# Editing an antibody Fv against a DNA polymerase sliding clamp

The target is DNA polymerase sliding clamp 1 (pcn1) from *Pyrobaculum aerophilum*.

Target sequence: MAKQVLTYIDAKEFAYIIDSISVLVEEANFLIRNDGLYLRALDVSRTAMVDLAIPKESFEEFPEVEELRFGLNFKELKKLLRRVKKGDKISMEFEEGRVRIKLIGKSVRSIVVPSIEVVGEELPTPKVVYTAMVKAASDVLATAVKDADAVADEVKFEASEEALIISASSDKGEVEVKLDKNSELVYEFDVKEPASARFSLEYLVDITSKTSKISDIVTIELATAKPIYLSFDIPAGGKISYFIAPRVE

Starting Fv, with heavy (HC) and light (LC) chains each numbered sequentially: VH: QVQLQQSGPGLVKPSQTLSLTCAISGDSVSSNSAAWNWIRQSPSRGLEWLGRTYYRSKWYNDYAESVKSRITINPDTSKNQFSLQLNSVTPEDTAVYYCARDEGSQASMEDYYGTGAFDIWGQGTMVTVSS VL: DIQMTQSPSSLSASVGDRVTITCRTSQSISSYLNWYQQKPGKAPKLLIYAASSLQSGVPSRFSGSGSGTDFTLTISSLQPEDFATYYCQQSYTFGQGTKVEIK

Here is the predicted structure of the unmutated complex.
């Protein structure tokens, strides 16, 4: 029978992807289909969703399957991925009830982890019509949310025809970051209708910090009082993205 | 079957506090799939959402902008009910007040998959604000 | 602010007529639209959720359709018990109502 093997060229990038997913969840199911690798999960409080899609063309090797589903614990996977060196590839061989993970560099190291049962229903895609889109340097967003976290537990995003304003205020202080549409750090700016919403900072600092190691560019989509959509293109192909539910008011 | 039973006075004087209670049977006020709302209806304003309380790992409240400075909605898990308090009422607060359940709160991603419908309503309480 | 406008505000119809009520939103939003029936002295009753899904216990003569900014409630053959006021709702906003009266 043909081996069921998935090989990703950049093991370090794969480790950053796992780190980014693990901000929201301790474990989740991966889904391999004939066209790519997928993951979708909600955090425990069900206020944030992570969505991963990597097309099969981004892999050096990819299984010929209709569908293969496997659950992994991210704490254990992250321990293994700490050993990744620059230039290593990562390979996953799928066996009954377990996954053989190889780190392929100057030497080959092989470890086996169990495939676990992760209970959960398939999640639908949120149905949101966004009125504002900003594509910007990812480290600018990461810095802005980190600054907001220093003074408050929530952040306000305001998109106008001229700028995106990221702000927070409390008795500890105030922060405002303005991304003017003409800034060299703003790559695309499309505001069909002004948008304003507030979000918890619970995950935003870690999400933006982890994903800025994957992509230099973030796409931000907003609509008034709707979930924020953050997406990050993966250099080897594909996308990791997040929805975060707004605070009401 | 889930049922909502309202109670509270029907006459309130201007500047006083309107207080109503909604008792829940067949469901829990702390259900992680529901939110518990107050909605009022008057000839001049029609149906108007006032706010809600719900439990998702902790308690949350959401209030309509028009009343947020005056409204409080509290759960009571020991009695399996939730309350409305509206301070400093005026004659414009005269309305029929309803409690209602929705499945899918605006504070979670599930609200954005689709429903947001108020599927169970209390019987209504006519509240008159007059001297 | 999202505005919701129902058309018509009222209508007169006979038993057996096909009745169509529309709901128009001021903006295209991705939230589904819900329909309610209200009789005098009673609470609203959910008829249709998610634009087109029939609530349990609601007669099949009621149907909903539409997307974007335009939504429709249809009663295929009006019955005596269907004389009521009908409301659309999306998120926390209700339409102003459509009163269906006997001709």

All structures and binding outcomes here are computed predictions rather than measurements.

## 1. HC Glu110Ala and Tyr113Phe

These edits remove a negative charge and a ring hydroxyl from CDR-H3, the third HC binding loop. The starting Fv has no reliable placement on the target, so neither old residue has assignable contacts. Predicted binding is unchanged and remains poor. The mutant is also unplaced, and the starting design stays the parent, the design on which edits are made.

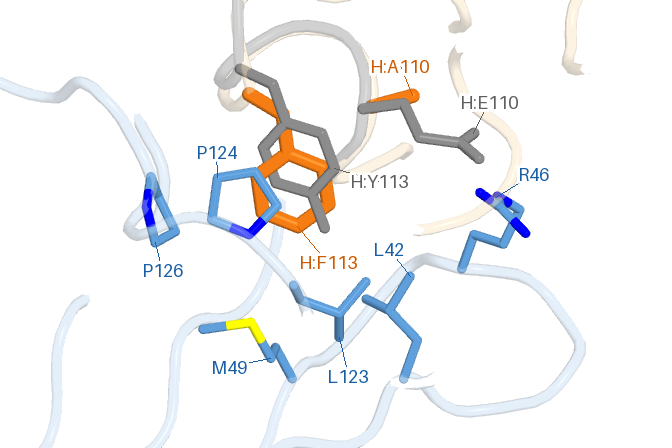
HC Glu110Ala and Tyr113Phe, with old side chains in gray, new ones in orange, and target Leu42, Arg46, Met49, Leu123, Pro124 and Pro126 in blue. These views use one predicted model apiece and draw its polar contacts as dashes; the text follows the consensus of the predictions, so the two can differ.

## 2. HC Asp111Gln and Tyr113Phe

HC Tyr113Phe now comes with Asp111Gln, which swaps a CDR-H3 acid for a neutral amide. Neither old residue has a known partner. Predicted binding is just as poor as before, with no dependable pose. This mutant nevertheless becomes the parent, so both edits carry forward without evidence that either helps.

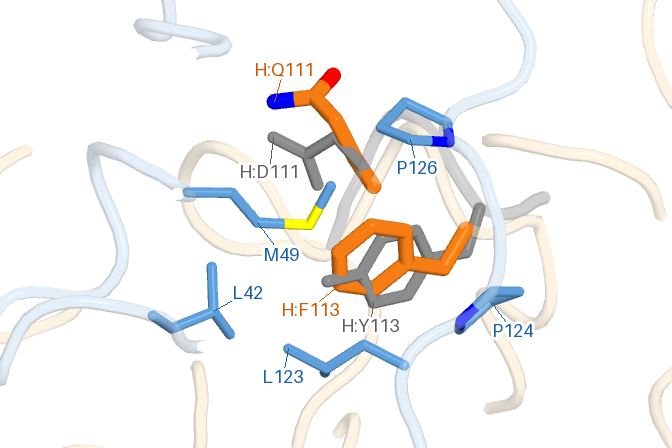
HC Asp111Gln and Tyr113Phe with target Leu42, Met49, Leu123, Pro124 and Pro126.

## 3. HC Gln111Asp, Thr115Ser and Gly116Pro

In the still unplaced CDR-H3, the acid returns at 111, position 115 loses a methyl group, and proline replaces a flexible glycine at 116. The combination leaves predicted binding unchanged. No clear pose emerges, and the parent is kept.

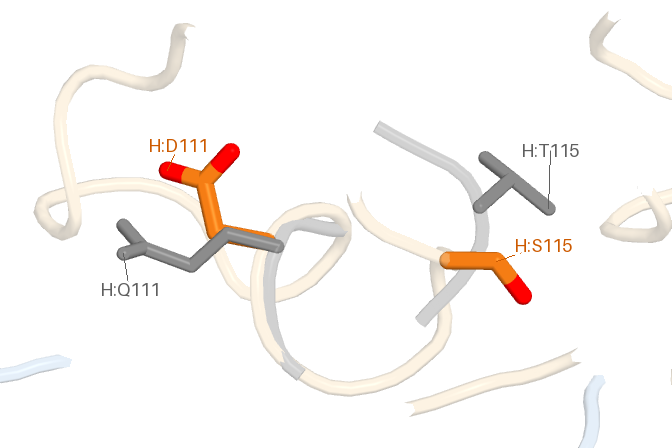
HC Gln111Asp and Thr115Ser, with no target residue near enough to draw.

## 4. HC Gln111Asp and LC Tyr92Trp

The restored HC acid is paired with a larger aromatic ring in CDR-L3. The contacts of the old residues are unknown. Predicted binding stays equally poor. The extra ring surface does not settle the Fv on the target, and both edits are dropped.

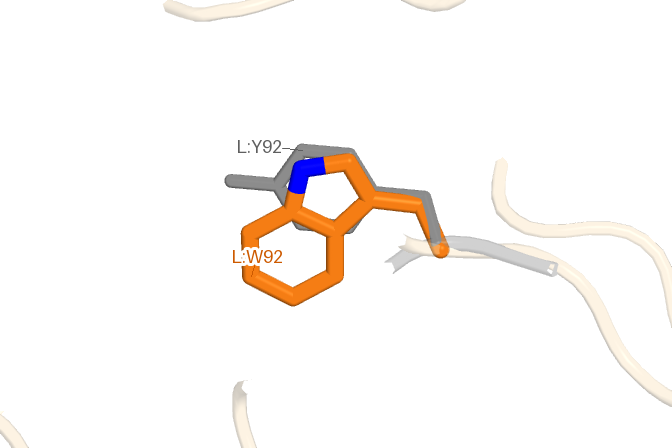
LC Tyr92Trp, with the old binder overlaid on the new pose and no target residue in range.

## 5. HC Met109Leu and Gln111Asp

Alongside the acid at HC 111, branched leucine replaces a flexible CDR-H3 methionine that has no defined partner. Predicted binding is unchanged, and the parent stays. Because neither design docks reliably, the tie says little about which hydrophobic shape suits HC 109.

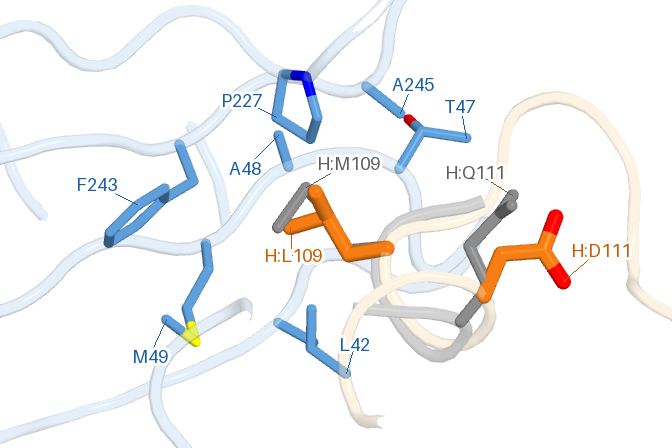
HC Met109Leu and Gln111Asp with target Leu42, Thr47, Ala48, Met49, Pro227, Phe243 and Ala245.

## 6. HC Ala107Pro and Gln111Asp

Here the acid is combined with a proline that restricts the backbone earlier in CDR-H3. Neither old residue can be located against the target. The result is no change in predicted binding. The pose remains uncertain, and the edits are discarded.

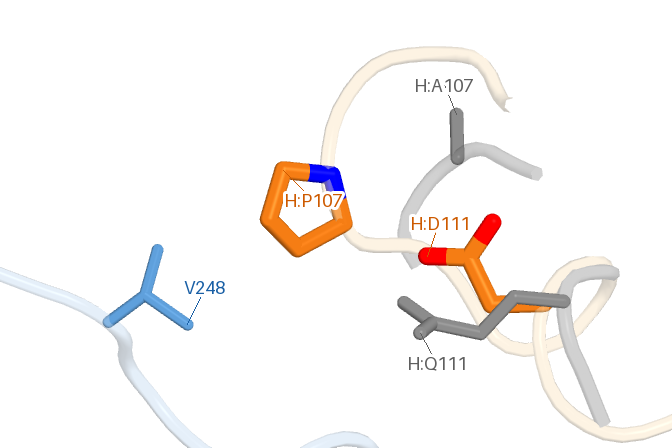
HC Ala107Pro and Gln111Asp with target Val248.

## 7. HC Gln106Pro and LC Ala50Tyr

Proline replaces a CDR-H3 glutamine, and tyrosine replaces a small CDR-L2 alanine, both at positions without established contacts. Predicted binding is slightly improved, and this mutant becomes the parent. There is still no trustworthy pose, so contacts cannot explain the gain, and neither edit can take the credit alone.

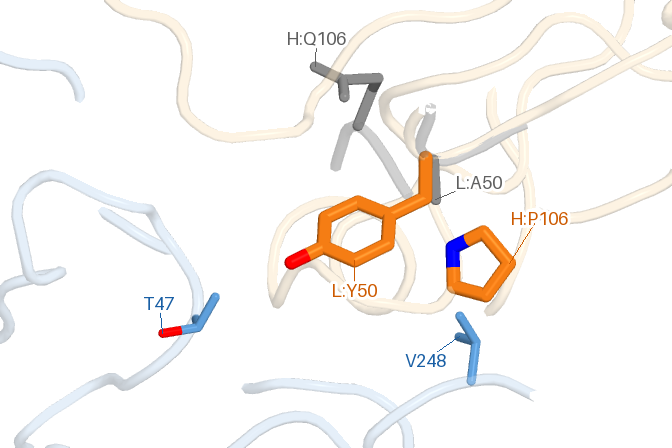
HC Gln106Pro and LC Ala50Tyr with target Thr47 and Val248, the old binder overlaid on the new pose.

## 8. HC Thr115Val and Gly116Asp

Valine replaces the threonine hydroxyl with a methyl group, while aspartate adds a charge next door. What the old residues touch is undefined. Predicted binding is essentially unchanged. The mutant finds no definite placement either, and the parent is retained.

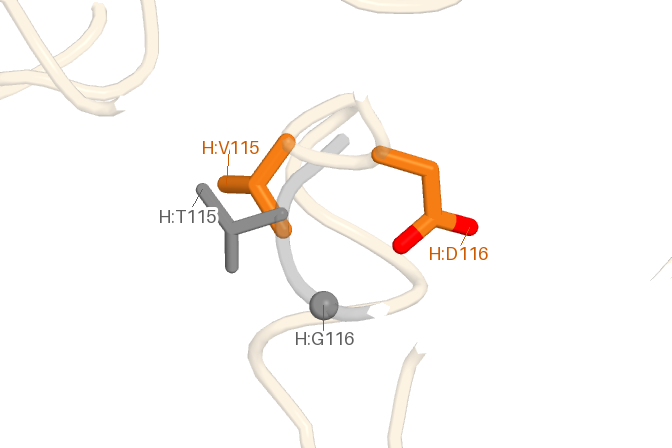
HC Thr115Val and Gly116Asp, with no target residue close enough to show.

## 9. HC Pro106Gln

This single edit reverses the CDR-H3 proline, whose partners are unresolved, and leaves LC Tyr50 in place. Predicted binding stays about the same, again without a reliable pose. The proline appears to matter little in this background, though it remains in the parent.

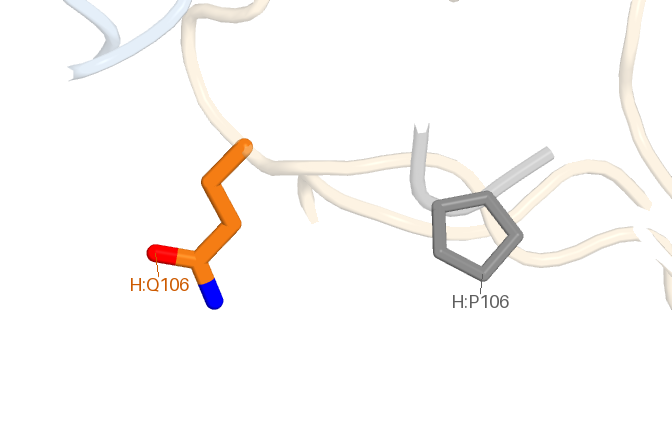
HC Pro106Gln, with the old binder superposed on the new pose and no target residue in range.

## 10. HC Gln111Asp and Gly116His

Aspartate returns at HC 111, and histidine replaces the glycine at HC 116. Neither old residue has assignable contacts. Predicted binding is greatly improved, and the mutant becomes the parent.

The Fv now has a defined pose, yet neither new residue touches the target consistently. An effect on the shape of CDR-H3 is a plausible inference. HC Asp111 does not rescue mutants 3 to 6, but those have a different parent, so the two edits cannot be separated.

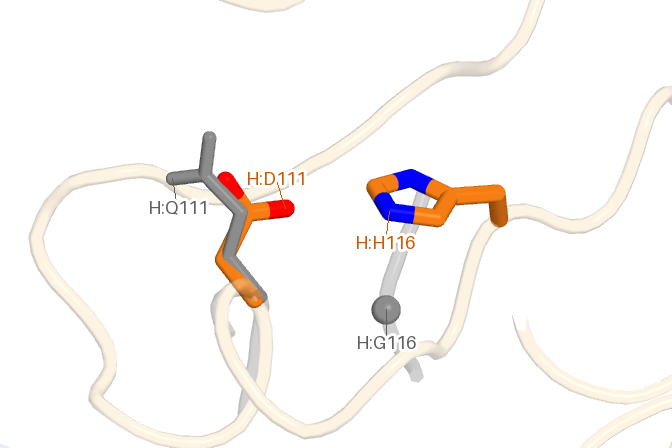
HC Gln111Asp and Gly116His, with no target residue near enough to draw.

## 11. HC Pro106Gln, HC His116Asp and LC Ala50 restored

HC Pro106Gln and LC Tyr50Ala undo mutant 7, while HC His116Asp adds an acid. In the parent, HC Pro106 rests against target Val248, and the other two residues make no lasting target contact. Predicted binding is greatly reduced, and the parent stays. The defined pose disappears, but this mutant alone cannot show which edit is responsible.

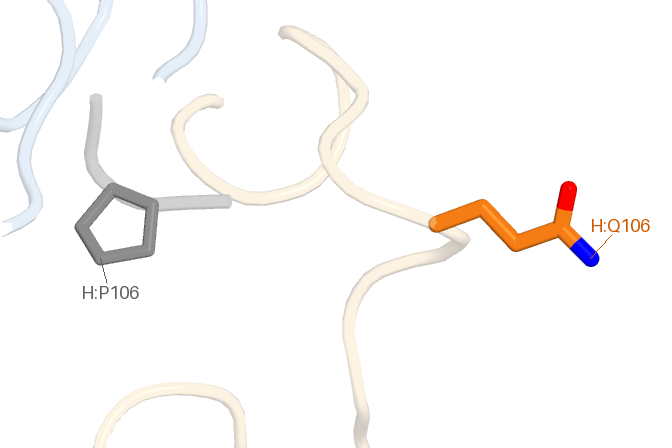
HC Pro106Gln, with the old binder overlaid on the new pose and no target residue close enough to show.

## 12. HC Pro106Gln and LC Tyr50Ala

The same two reversions are made with HC His116 retained. Of the old residues, only HC Pro106 has a steady partner, target Val248. Predicted binding is probably reduced, so the parent is kept.

HC Gln106 only grazes target Ala225, Ala245, Pro246 and Val248, and LC Ala50 has no stable contact. A pose survives here, unlike in mutant 11, which differs only at HC 116. That suggests aspartate is unfavorable there, perhaps because its charge disturbs the loop's bound shape.

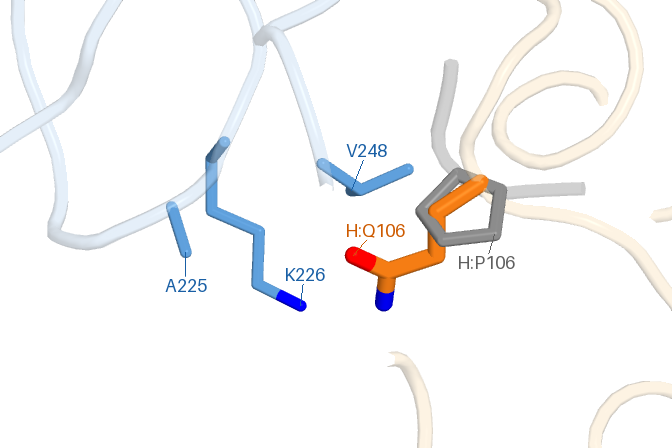
HC Pro106Gln with target Ala225, Lys226 and Val248.

## 13. HC Pro106Gln, HC His116Tyr and LC Tyr50Ala

The two reversions now accompany tyrosine at HC 116. Again, the only steady contact among the old residues is HC Pro106 against target Val248. Predicted binding is roughly unchanged, and the edits are not adopted.

HC Gln106 lies against target Val248, so that contact does not require proline. HC Tyr116 and LC Ala50 have no persistent partners, and HC Tyr60 loses its contact with target Thr224. Mutants 11 to 13 differ only at HC 116, where a ring seems better tolerated than an acid, presumably through an indirect effect.

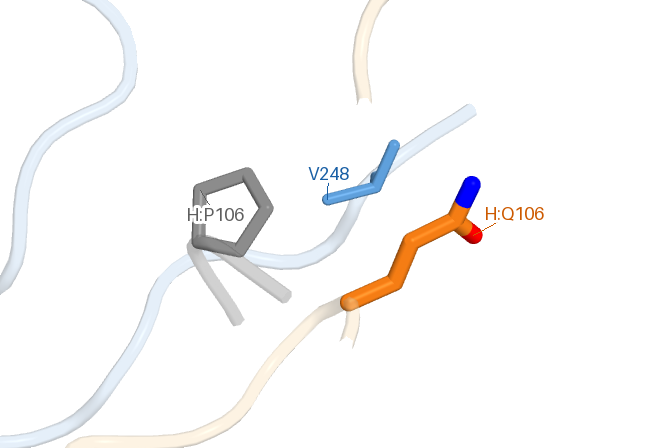
HC Pro106Gln with target Val248, the old binder superposed on the new pose.

## 14. HC Thr115Pro

Proline replaces a CDR-H3 threonine that makes no consistent target contact. This single edit greatly improves predicted binding and is carried into the new parent.

HC Pro115 has no steady partner either, but contacts shift in CDR-H2. HC Arg56 now meets target Val248, HC Ser57 meets target Glu249, and HC Tyr60 meets target Ala225. Meanwhile, HC Tyr54 loses its hydrogen bond to target Lys226, and HC Lys58 gives up a salt bridge to target Glu193 and contact with target Thr224. Proline limits backbone rotation, so it may favor a loop shape that seats the whole Fv better.

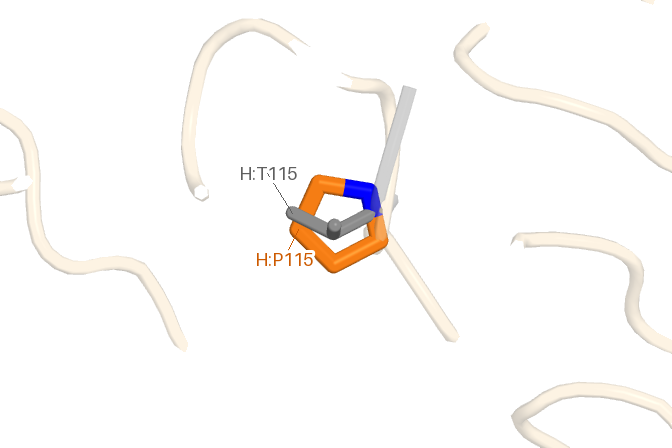
HC Thr115Pro, with no target residue within drawing range.

## 15. HC Pro106Gln, Pro115Thr and His116Gly

Three CDR-H3 positions return to their starting residues. HC Pro106 touches target Val248, while HC Pro115 and His116 have no regular partners. Predicted binding is sharply reduced, and the parent stands.

HC Gln106 still reaches target Val248, but HC Arg56 and Tyr60 lose it, and HC Ser57 leaves target Glu249. Hydrogen bonds form from HC Tyr54 to target Lys226 and from LC Ser91 to target Lys127, and HC Tyr60 touches target Thr224. These gains evidently do not compensate, possibly because the more flexible loop positions the Fv less well.

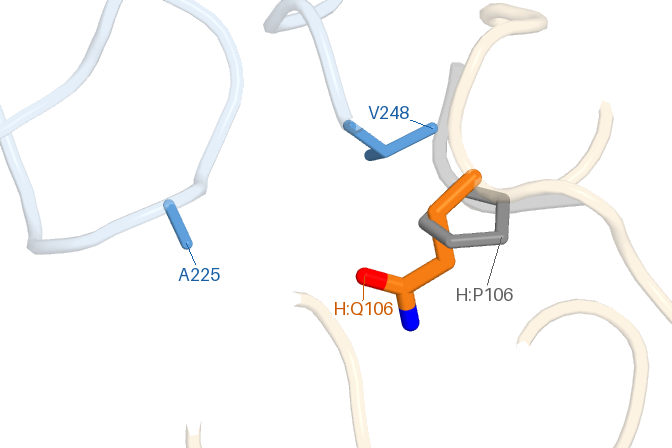
HC Pro106Gln with target Ala225 and Val248.

## 16. LC Ser91Trp

Bulky tryptophan replaces a small CDR-L3 serine that sits against target Lys127. Predicted binding is about the same, and the serine is kept. The tryptophan touches the same lysine, while HC Tyr60 loses target Val248 and HC Lys68 loses its salt bridge to target Glu193. The position seems to accept bulk without benefiting from it.

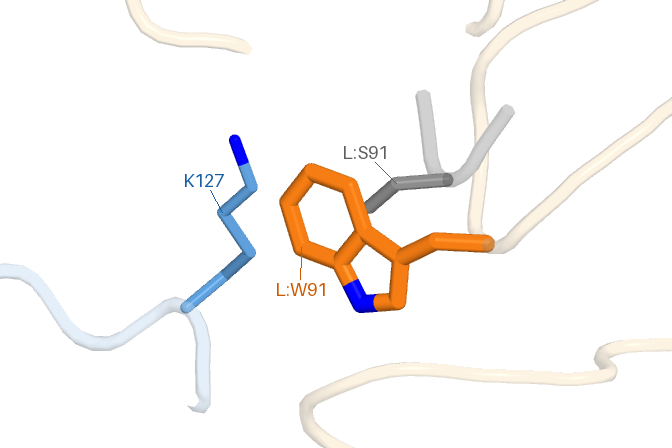
LC Ser91Trp with target Lys127.

## 17. HC His116Gly and LC Tyr50Ala

Two rings without stable target contacts are removed, leaving HC Pro106 and Pro115 in place. Predicted binding is essentially unchanged, and the parent stays.

Neither new residue holds a target contact. The HC Tyr54 and Lys58 contacts lost in mutant 14 return, those of HC Arg56 and Ser57 disappear, and HC Arg52 moves away from the similarly charged target Lys226. Both rings therefore look dispensable in this background. The CDR-H2 rearrangement alone is also unlikely to explain mutant 14, since much of it reverses here at no clear cost.

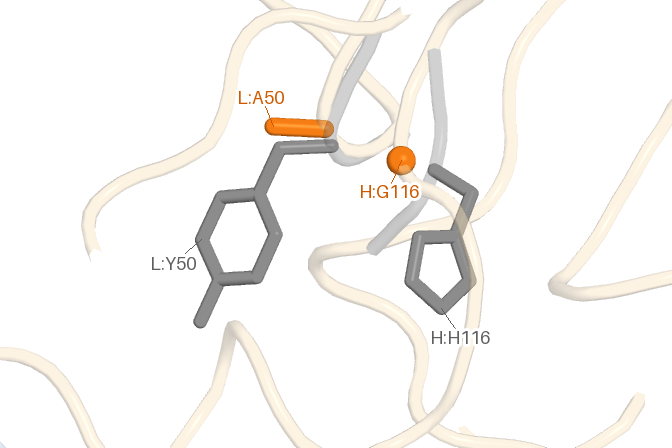
HC His116Gly and LC Tyr50Ala, with the old binder overlaid on the new pose and no target residue in range.

## 18. HC Pro115Thr, HC His116Gly and LC Tyr50Ala

The same ring removals now come with threonine at HC 115. None of the three old residues contacts the target steadily. Predicted binding is probably reduced, and the edits are dropped.

The new residues also lack steady partners, and contacts elsewhere shift as in mutant 17, so they do not explain the difference. These two mutants differ only at HC 115, which supports, with some doubt, a conformational benefit from proline.

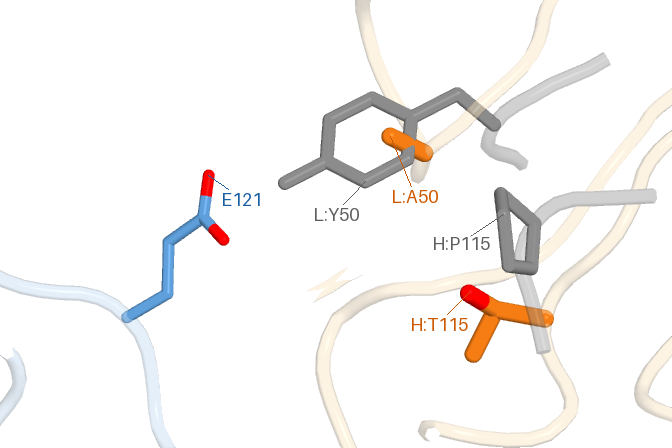
HC Pro115Thr and LC Tyr50Ala with target Glu121.

## What the target wants from a binder

The best design is mutant 14, which differs from the start by HC Gln106Pro, Tyr113Phe, Thr115Pro and Gly116His, plus LC Ala50Tyr. Its predicted binding is greatly improved over the start, and its interface is modelled with confidence.

Final Fv: VH: QVQLQQSGPGLVKPSQTLSLTCAISGDSVSSNSAAWNWIRQSPSRGLEWLGRTYYRSKWYNDYAESVKSRITINPDTSKNQFSLQLNSVTPEDTAVYYCARDEGSPASMEDYFGPHAFDIWGQGTMVTVSS VL: DIQMTQSPSSLSASVGDRVTITCRTSQSISSYLNWYQQKPGKAPKLLIYYASSLQSGVPSRFSGSGSGTDFTLTISSLQPEDFATYYCQQSYTFGQGTKVEIK

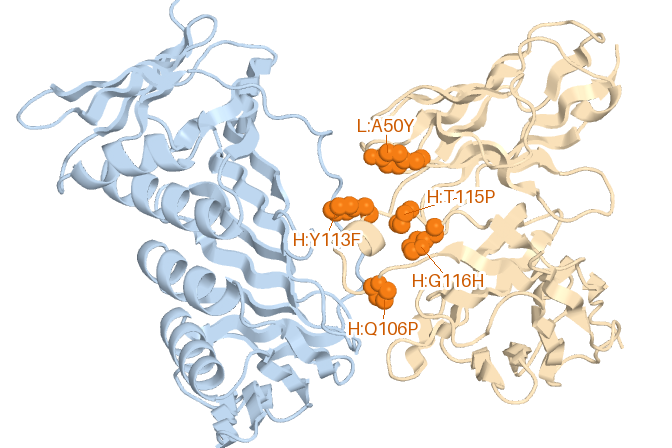
The whole final complex, with the target in pale blue, the binder in pale orange, and side chains that differ from the start as orange spheres.

The predictions favor a CDR-H3 that presents hydrophobic side chains to a largely nonpolar patch. HC Met109 nestles among target residues including Leu42, Ala48, Pro126, Pro227, Phe243 and Ile244. The ring of HC Phe113 covers target Leu42, Met49, Leu123, Pro124 and Pro126, and that of HC Tyr112 lies against target Pro126, Val128, Pro227 and Pro246. HC Ser108 and Met109 hydrogen-bond to the backbone of target Arg46, and HC Tyr112 to that of target Lys127.

Complementary charges surround this patch. HC Glu110 pairs with target Arg46, while the framework residues HC Asp62 and Lys68 pair with target Lys226 and Glu193, respectively. HC Arg56, Tyr60 and Pro106 gather around target Val248, and LC Tyr32 and Ser91 touch target Pro124 and Lys127. These preferences come mostly from the final model, since HC 109, 110 and 113 are edited only in designs without a reliable pose.

The largest predicted gains come from positions with no steady target contact. The predictions favor proline at HC 115 most clearly, with aspartate retained at HC 111 and, when that proline is absent, probably histidine or tyrosine at HC 116. They show no benefit from extra bulk at LC 91, and they argue against aspartate at HC 116 or reverting HC 106, 115 and 116 together.